Client: Which surface of the target does this antibody Fv cover?

Consultant: It covers neighbouring helices and their connecting loop in a DUF4298 domain-containing protein from Novacetimonas. Every structure and binding outcome here is a computational prediction, not a measurement.

Client: The target sequence is: MSSLDETFEQMQQFNRSLEEFSDVLSSTLVELTRFHDEAMAAWDNDQSSMRYNASWQELSEALNLWSTQDAPAYREFIAEKLAILEEYMEAGQ

The starting design is: VH: QVQLKQSGPGLVQPSQSLSITCTVSGFSLTNYNVHWVRQSPGKGLEWLGVIQADGSTTYNTPFTSRLSINKDNSKSQVFFKMNSLQSNDTAIYYCARSIPSGRYWLDYWGQGTLVTVSA VL: DILLTQSPVILSVSPGERVSFSCRASQSIIEYLHWYQQRTNGSPRLLIKYADDLLSGIPSRFSGSGSGTDFTLSINSVESEDIADYYCQQANQSPLTFGAGTKLELK

Predicted complex (target, then binder):
């Protein structure tokens, strides 16, 4: 039972760490968006600024998708597995 | 200093086209995006589309078949055209500005053009 | 499309009171939410960008907060010039969408 207890604890810690990372990523993404806005406002639109903006839009979209959809889905998946494992551990009592 | 001034007809017959010109001052159309938003009692504020600083356009899906946005950078004018108007297109139509980023906040708005489509 | 639900429909308050406007998104929009004021016969006026960034020239009695799905606009001491409709708008994804608005009136 100690290896199952350890597995449960490590999965819990993984899920907490994922949540903390997701929160920091979301707040940082917004901060980067503000700096990008200021850069675009200051830059006379040319081919370099358009490439910079297009590259940022691709990166920003990928990070946004991960933060709003992928990470929450994986956290929910882990939470479901933790609940099943907890029930199994209780039943073996 | 930043201004968006709108012109265009107020009364439109059913099935006709709507044209509105948004004339901007205090900024360059090569550095800013111009959006179109309408406001009606039934649907509230509804985003119609954007013409970007680089000239590319994106339209809200229900309007893609009948909406055209163009501009003339040298004249500081943006042209909004919508075909096949019906009574439920009665609304105030606005042009509004954003920086050319993807998280659009609309910082300056035109005065609005009331469009009434007679039944 | 992301649905923004604003509540209440109408807020009636006395001058000097604190008031709060709620906006709830149908999915997470991080902090990509903007607030607008619209006075009678006026165009929308941007108050706050990115949930909490007050625009230059907007009185400091206005503030915004929230992230994810729940957002709040606050006026800490309502003045008569604040009589208006207030709208939230998301910029997390295309198409841009707006809430139905909250009307602020003074008693």
């Amino acid at each position: 039972m100690s290896s199952l207890d350890e597995t449960f604890e490590q999965m819990q810690q993984f899920n907490r760490s994922l949540e903390e990372f997701s929160d920091v990523l979301s707040s940082t993404l917004v901060e980067l968006t503000r700096f990008h806005d200021e850069a675009m406002a200051a830059w006379d639109n040319d081919q370099s600024s358009m490439r910079y903006n297009a590259s940022w839009q691709e990166l920003s979209e990928a990070l946004n998708l991960w933060s709003t959809q992928d990470a929450p889905a994986y956290r929910e998946f882990i939470a479901e597995k933790l609940a099943i494992l907890e029930e199994y551990m209780e039943a073996g009592q | 200093q930043v201004q968006l001034k709108q012109s265009g007809p107020g009364l439109v017959q059913p099935s006709q086209s709507l044209s509105i010109t948004c004339t901007v001052s205090g900024f360059s159309l090569t550095n800013y995006n111009v959006h179109w938003v309408r406001q009606s009692p039934g649907k509230g504020l509804e985003w119609l589309g954007v013409i970007q600083a680089d000239g590319s356009t994106t339209y809200n899906t229900p309007f893609t078949s009948r909406l055209s946005i163009n501009k003339d950078n040298s004249k500081s004018q943006v042209f909004f055209k919508m075909n096949s108007l019906q009574s439920n297109d009665t609304a105030i139509y606005y042009c509004a500005r954003s920086i050319p980023s993807g998280r659009y906040w609309l910082d300056y708005w035109g005065q609005g053009t009331l469009v009434t489509v007679s039944a | 499309d992301i649905l923004l639900t604003q509540s209440p429909v109408i807020l009636s308050v006395s001058p000097g009171e604190r008031v709060s406007f709620s906006c709830r998104a149908s999915q997470s929009i991080i902090e990509y939410l903007h607030w607008y004021q619209q006075r009678t016969n006026g165009s929308p006026r941007l108050l706050i960008k990115y949930a909490d960034d007050l625009l230059s020239g907007i009185p400091s009695r206005f503030s915004g907060s929230g992230s994810g799905t729940d957002f709040t606009l606050s006026i800490n001491s309502v003045e008569s010039e604040d009589i208006a409709d207030y709208y939230c708008q998301q910029a997390n994804q295309s198409p841009l969408t707006f809430g139905a608005g909250t009307k602020l009136e003074l008693k």

How do we refer to residues?

Consultant: Binder residues carry HC or LC for heavy or light chain, and all others belong to the target. Numbering is sequential along each chain. Each variant is built on and compared with the reference, the best design so far.

Client: What does HC S101->G in CDR-H3 do?

Consultant: It ranks worse than the starting design. Serine hydrogen-bonds to D37, whereas glycine only brushes that area, and HC R103 also loses its packing on T33. The missing hydroxyl is a likely cause.

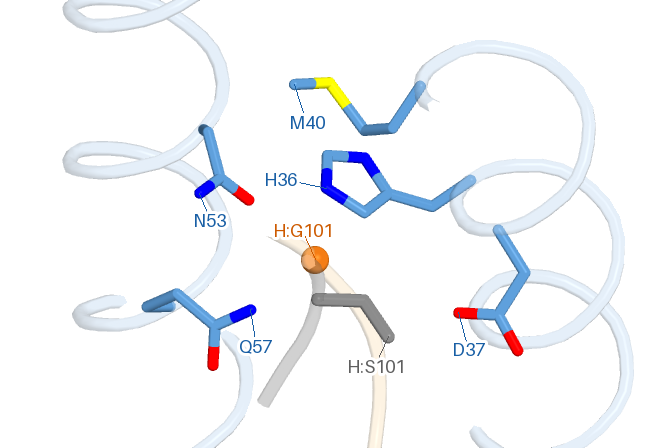
HC S101->G near target H36, D37 and Q57, with the old residue gray, the new one orange and the target blue. Throughout, dashed lines are the polar contacts of just the one model drawn; some don't hold up in repeat predictions, and the text doesn't count them.

Client: And HC P100->E with LC Y32->F?

Consultant: This pair is predicted to bind better and becomes the reference. In CDR-H3, glutamate keeps proline's packing on M40 and backbone hydrogen bond to N53, and adds a hydrogen bond to N45. In CDR-L1, phenylalanine gives up a hydrogen bond to T33 but rests against L29 as well as V30 and T33. HC W105 stops packing on D37. Either mutation could supply the gain.

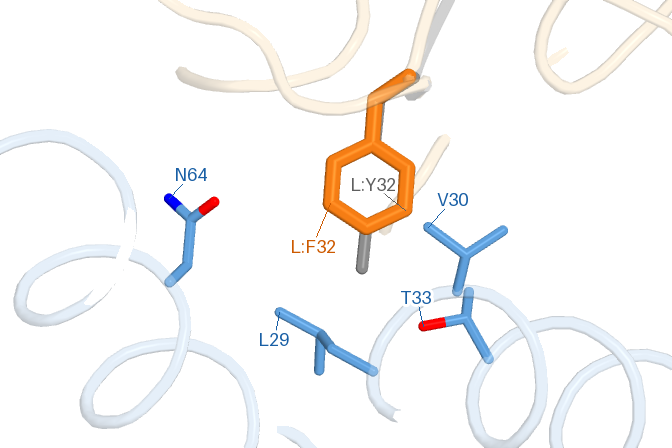
LC Y32->F beside target L29, V30 and T33.

Client: How about HC W105->A with LC F32->N?

Consultant: That ranks far worse, with no reliable placement on the target. In the reference, the tryptophan hydrogen-bonds to D37 and the phenylalanine covers L29, V30 and T33. Removing both rings probably strips away too much contact.

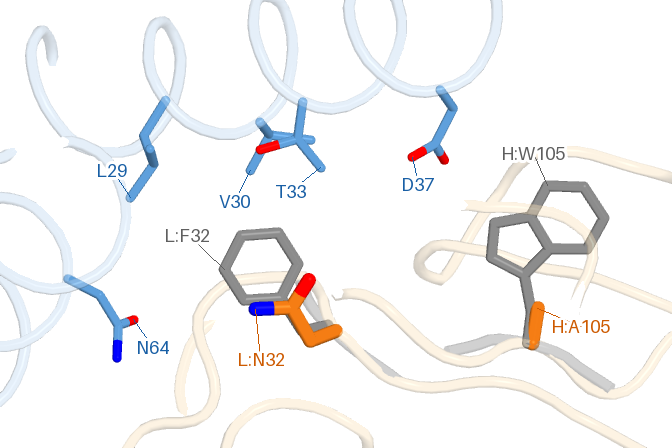
LC F32->N and HC W105->A laid onto the reference pose near target V30, T33 and D37.

Client: What happens with HC R103->Q and LC E31->W?

Consultant: The variant is expected to be a much weaker binder, and its pose is uncertain. The arginine lies against T33 and hydrogen-bonds to S60, while the glutamate touches V30 and forms a salt bridge with R34. Shorter reach or added bulk could be responsible.

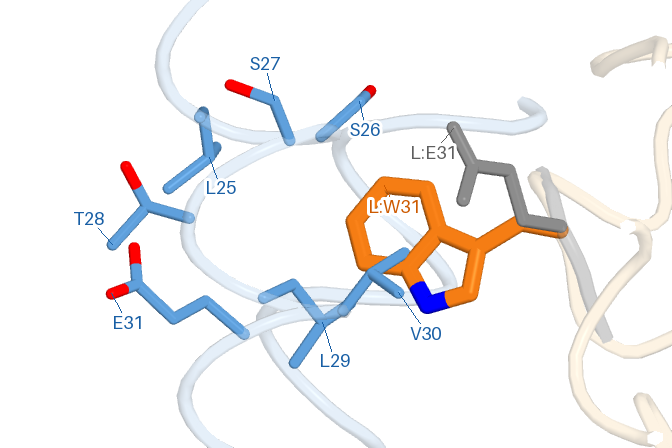
LC E31->W laid onto the reference pose near target S26 and V30.

Client: What about HC S101->I with LC S28->T?

Consultant: It ranks far worse. Isoleucine loses the hydrogen bond to D37 and merely grazes Q57, while threonine sits against T68 just as serine does. I suspect the HC mutation, since glycine there also costs that bond, but this pair does not isolate it.

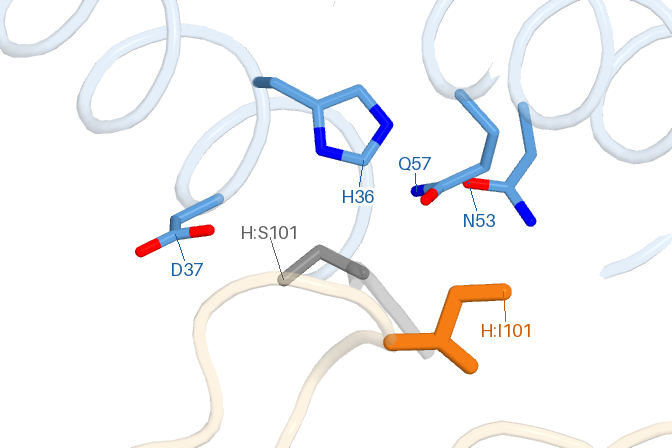
HC S101->I near target D37 and Q57.

Client: In CDR-L2, what of LC Y50->R with LC D53->Y?

Consultant: Binding is predicted to be far worse, and no dependable pose emerges. The original tyrosine lies across T33, R34 and D37, with a backbone hydrogen bond to R34 and a hydrogen bond to D37. The aspartate packs and forms a salt bridge with R34. Replacing both plausibly undoes the grip on this helix.

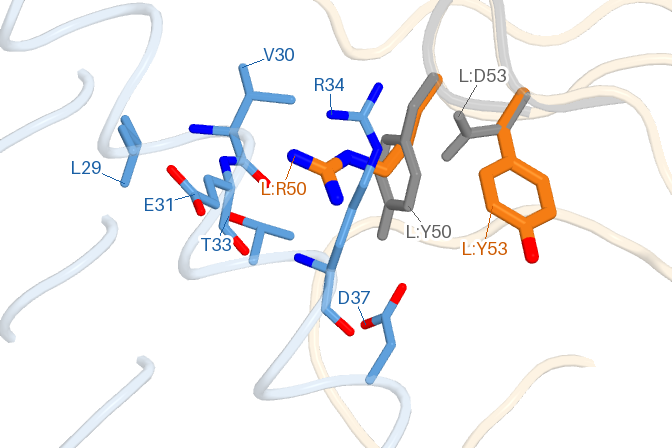
LC Y50->R and LC D53->Y laid onto the reference pose near target T33, R34 and D37.

Client: And HC N31->S in CDR-H1?

Consultant: It ranks worse. Asparagine hydrogen-bonds to the backbone of N45 in the target's loop, which serine scarcely reaches, presumably because it is shorter. The bond from HC E100 to N45 also disappears.

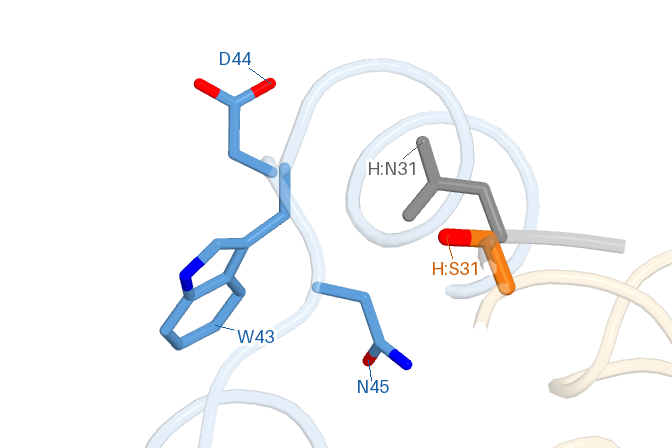
HC N31->S beside target W43, D44 and N45.

Client: What does LC Y50->H do?

Consultant: This single mutation is expected to make a far weaker binder, without a trustworthy pose. Histidine is aromatic too, but probably cannot reproduce tyrosine's coverage of T33 and R34 together with its reach to D37.

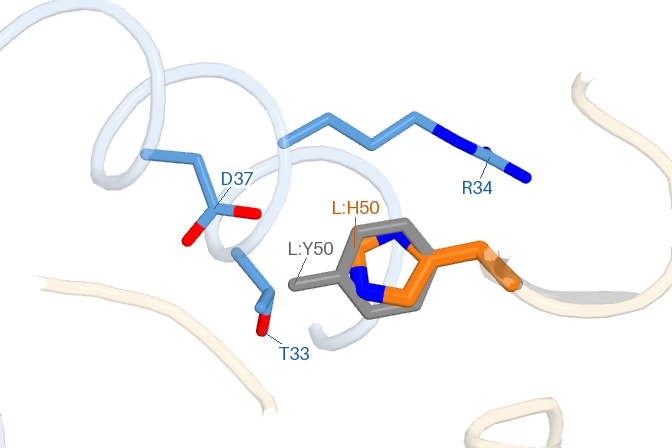
LC Y50->H laid onto the reference pose near target T33, R34 and D37.

Client: How does HC N31->Y with LC N92->L fare?

Consultant: It ranks far worse and cannot be placed with confidence. Both asparagines make hydrogen bonds in the reference, one to the N45 backbone and the other, from CDR-L3, to N64. A bulky ring and a nonpolar side chain seem poor substitutes, though their effects cannot be separated.

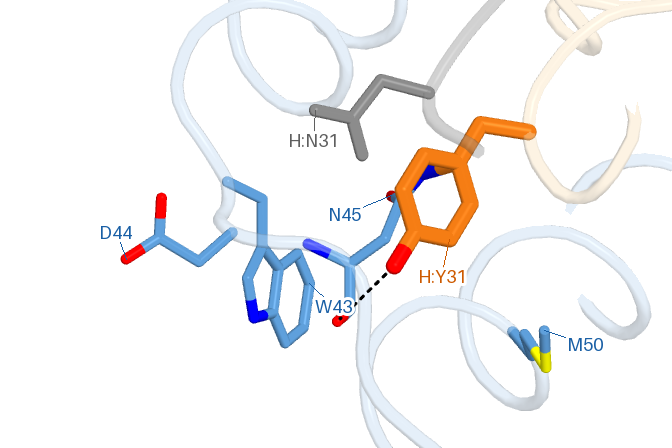
HC N31->Y near target D44, N45 and M50.

Client: What about LC S28->L?

Consultant: It is predicted to bind better, so the reference now includes it. Serine touches T68, while leucine extends from CDR-L1 to P72 as well, likely burying more nonpolar surface. HC W105 also regains its packing on D37.

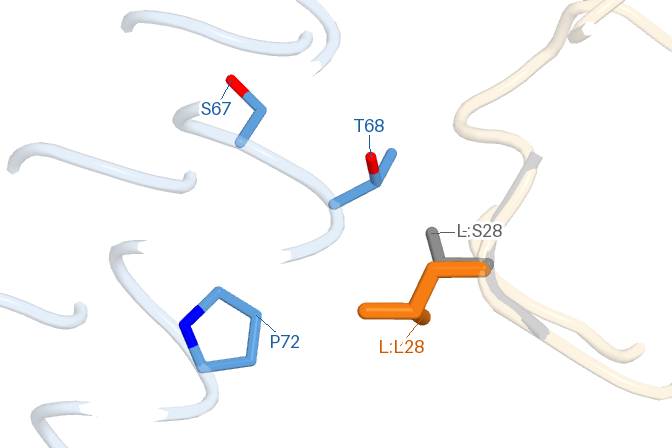
LC S28->L beside target S67, T68 and P72.

Client: And LC I30->L with LC P95->R?

Consultant: The pair ranks about the same, and the reference stays. Isoleucine rests on S26, N64 and T68, and leucine on S67 and T68, apparently a fair exchange. Neither residue at LC position 95 makes a consistent target contact.

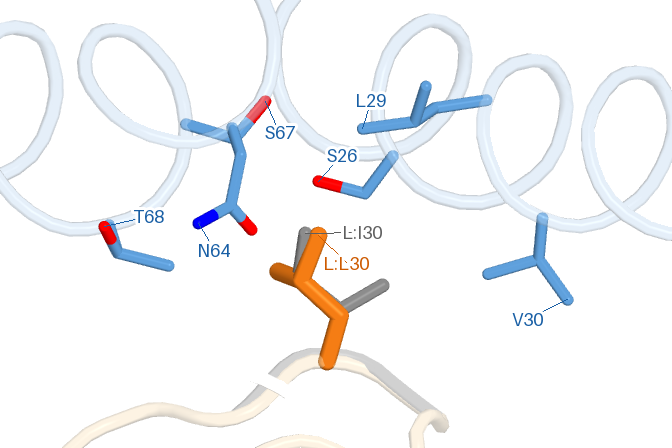
LC I30->L among target S26, N64, S67 and T68.

Client: What follows from HC N31->D with HC R103->H?

Consultant: The result is expected to be a weaker binder. Aspartate loses asparagine's hydrogen bonds to D44 and the N45 backbone, and HC E100 loses its bond to N45. Histidine keeps contact with T33, but not arginine's packing on N64, hydrogen bond to S60 or salt bridge with E61. Both mutations may suit these acidic surroundings less well.

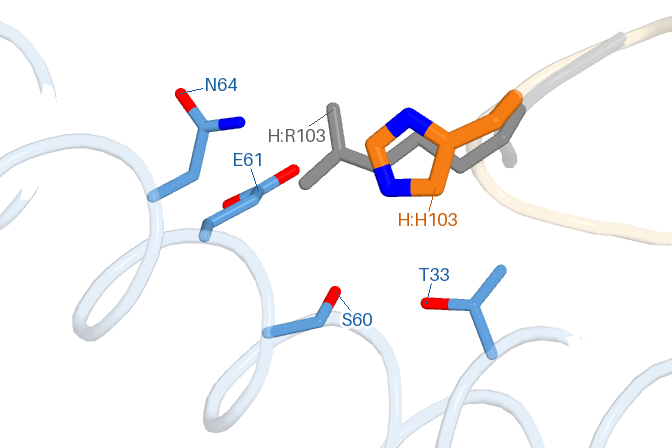
HC R103->H near target T33, S60, E61 and N64.

Client: How about LC I30->R with LC D52->M?

Consultant: That ranks far worse, leaving the pose unresolved. A long charged residue replaces the isoleucine against S26, N64 and T68, and methionine cannot make aspartate's salt bridge with R34. Either could contribute.

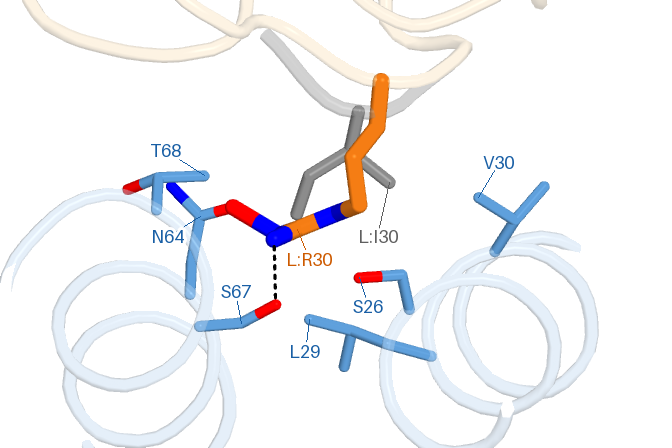
LC I30->R near target S26, N64 and T68.

Client: And LC I30->H alone?

Consultant: It is predicted to bind worse. Histidine hydrogen-bonds to S26 and N64 and lies against S26, L29 and T68, but isoleucine's packing on N64 goes, as does that of HC W105 on D37. Perhaps the new bonds do not repay the cost of burying a polar ring.

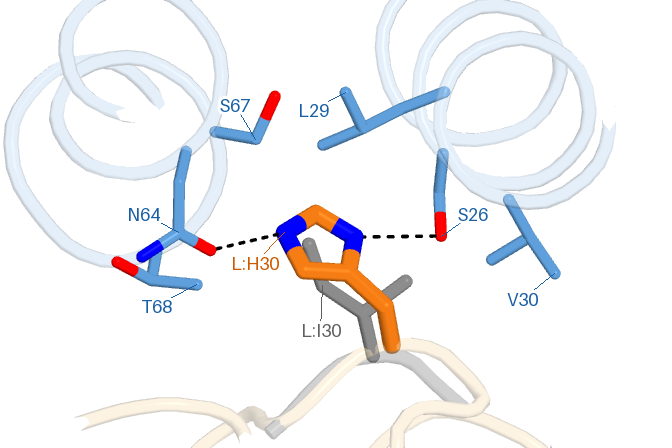
LC I30->H among target S26, L29, N64 and T68.

Client: What does LC F32->D do?

Consultant: It ranks far worse, with no convincing bound arrangement. Phenylalanine covers the largely nonpolar patch of L29, V30 and T33. A small carboxylate would probably fill that space poorly and be costly to remove from water.

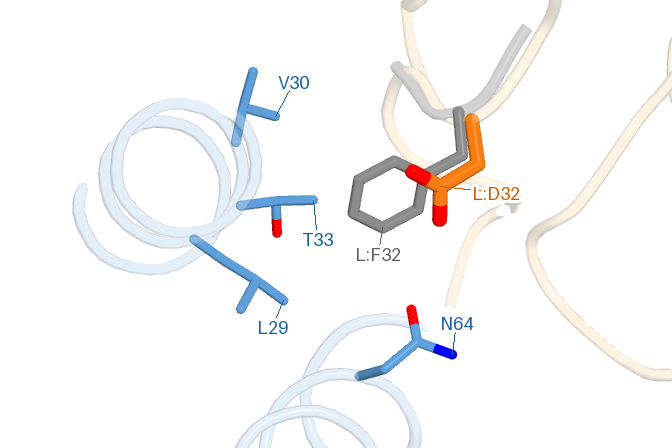
LC F32->D near target L29, V30 and T33.

Client: What about HC E100->D with LC E31->K?

Consultant: This variant is expected to be a stronger binder, and both mutations enter the reference. Aspartate keeps the M40 and N45 contacts and recovers a backbone hydrogen bond to N53 that the preceding reference lacks. Lysine still touches V30, but replaces a salt bridge with a positive charge near R34, and LC Y50 loses its backbone bond to R34. These mixed contacts do not fully explain the gain.

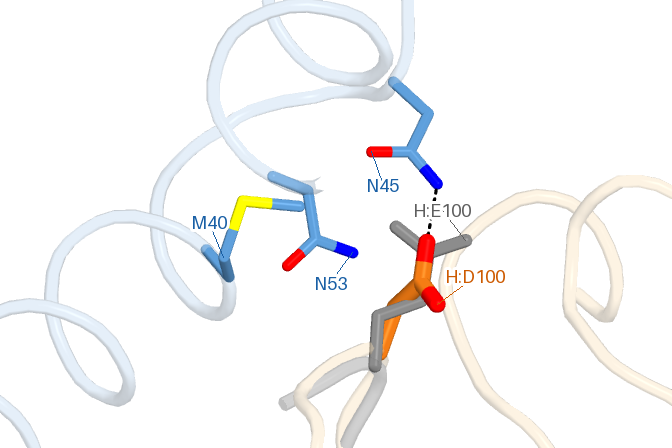
HC E100->D beside target M40, N45 and N53.

Client: And LC D52->Q?

Consultant: Predicted binding is essentially unchanged, so the reference keeps aspartate. Glutamine gives up the salt bridge and hardly meets R34, but the charge of LC K31 is no longer close to R34 either. The two effects may cancel.

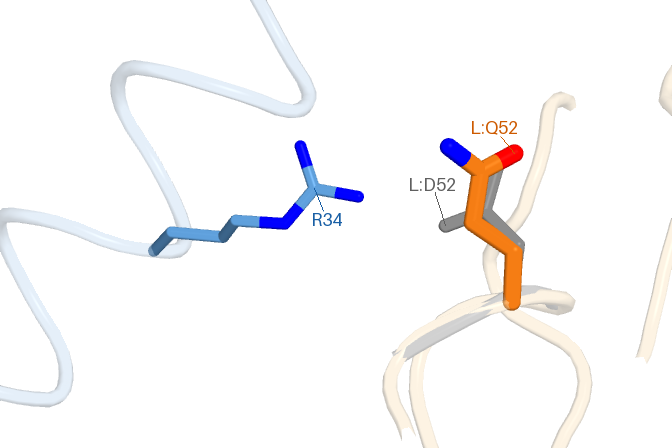
LC D52->Q beside target R34.

Client: How does LC Y50->K with LC N92->S fare?

Consultant: It ranks far worse. Lysine forms a salt bridge with D37 but loses tyrosine's broad packing, while serine still hydrogen-bonds to N64. HC D100 trades its M40 and N45 contacts for new bonds to H36 and N53, HC I99 picks up M40, and HC N31 loses its bond to D44. The missing tyrosine is the likelier cause, given the other variants there.

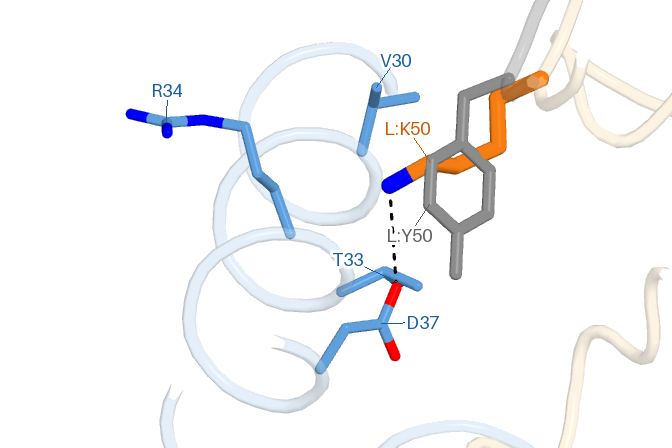
LC Y50->K near target T33, R34 and D37.

Client: Which design is best overall?

Consultant: The one carrying HC P100->D, LC S28->L, LC E31->K and LC Y32->F. It ranks far better than the start, and its interface is confidently predicted.

Its sequence is: VH: QVQLKQSGPGLVQPSQSLSITCTVSGFSLTNYNVHWVRQSPGKGLEWLGVIQADGSTTYNTPFTSRLSINKDNSKSQVFFKMNSLQSNDTAIYYCARSIDSGRYWLDYWGQGTLVTVSA VL: DILLTQSPVILSVSPGERVSFSCRASQLIIKFLHWYQQRTNGSPRLLIKYADDLLSGIPSRFSGSGSGTDFTLSINSVESEDIADYYCQQANQSPLTFGAGTKLELK

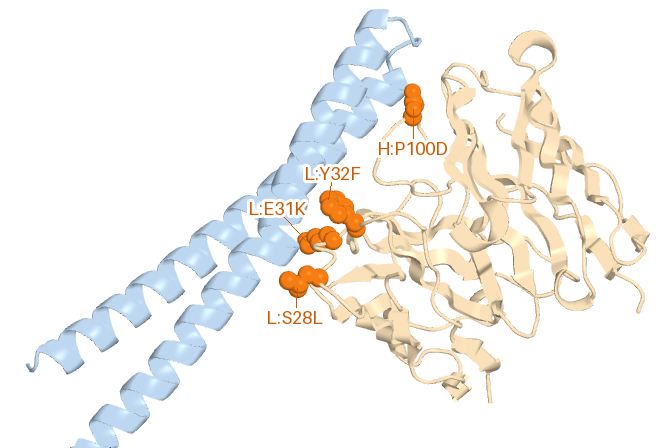
The final complex, with the target pale blue, the binder pale orange and side chains that differ from the start as orange spheres.

Client: So what does this target want from a binder?

Consultant: The predictions favor aromatic cover along the helix from L29 to D37, supplied by LC F32 and LC Y50, and aliphatic side chains near T68 and P72, supplied by LC L28 and LC I30, where leucine also seems tolerated. They favor well-fitted polar groups too: HC S101 at D37, and HC N31 at D44 and N45. HC D100, HC R103, HC W105 and LC D53 appear useful against N45, E61, D37 and R34 respectively, though that evidence comes from paired mutations.

The predictions disfavor replacing LC Y50, putting small polar residues at LC position 32 or large polar ones at LC position 30, and disturbing the hydrogen bonds of HC N31 and HC S101. Individual salt bridges to R34 from LC positions 31 and 52 look dispensable, and a new hydrogen bond or salt bridge does not reliably make up for lost packing.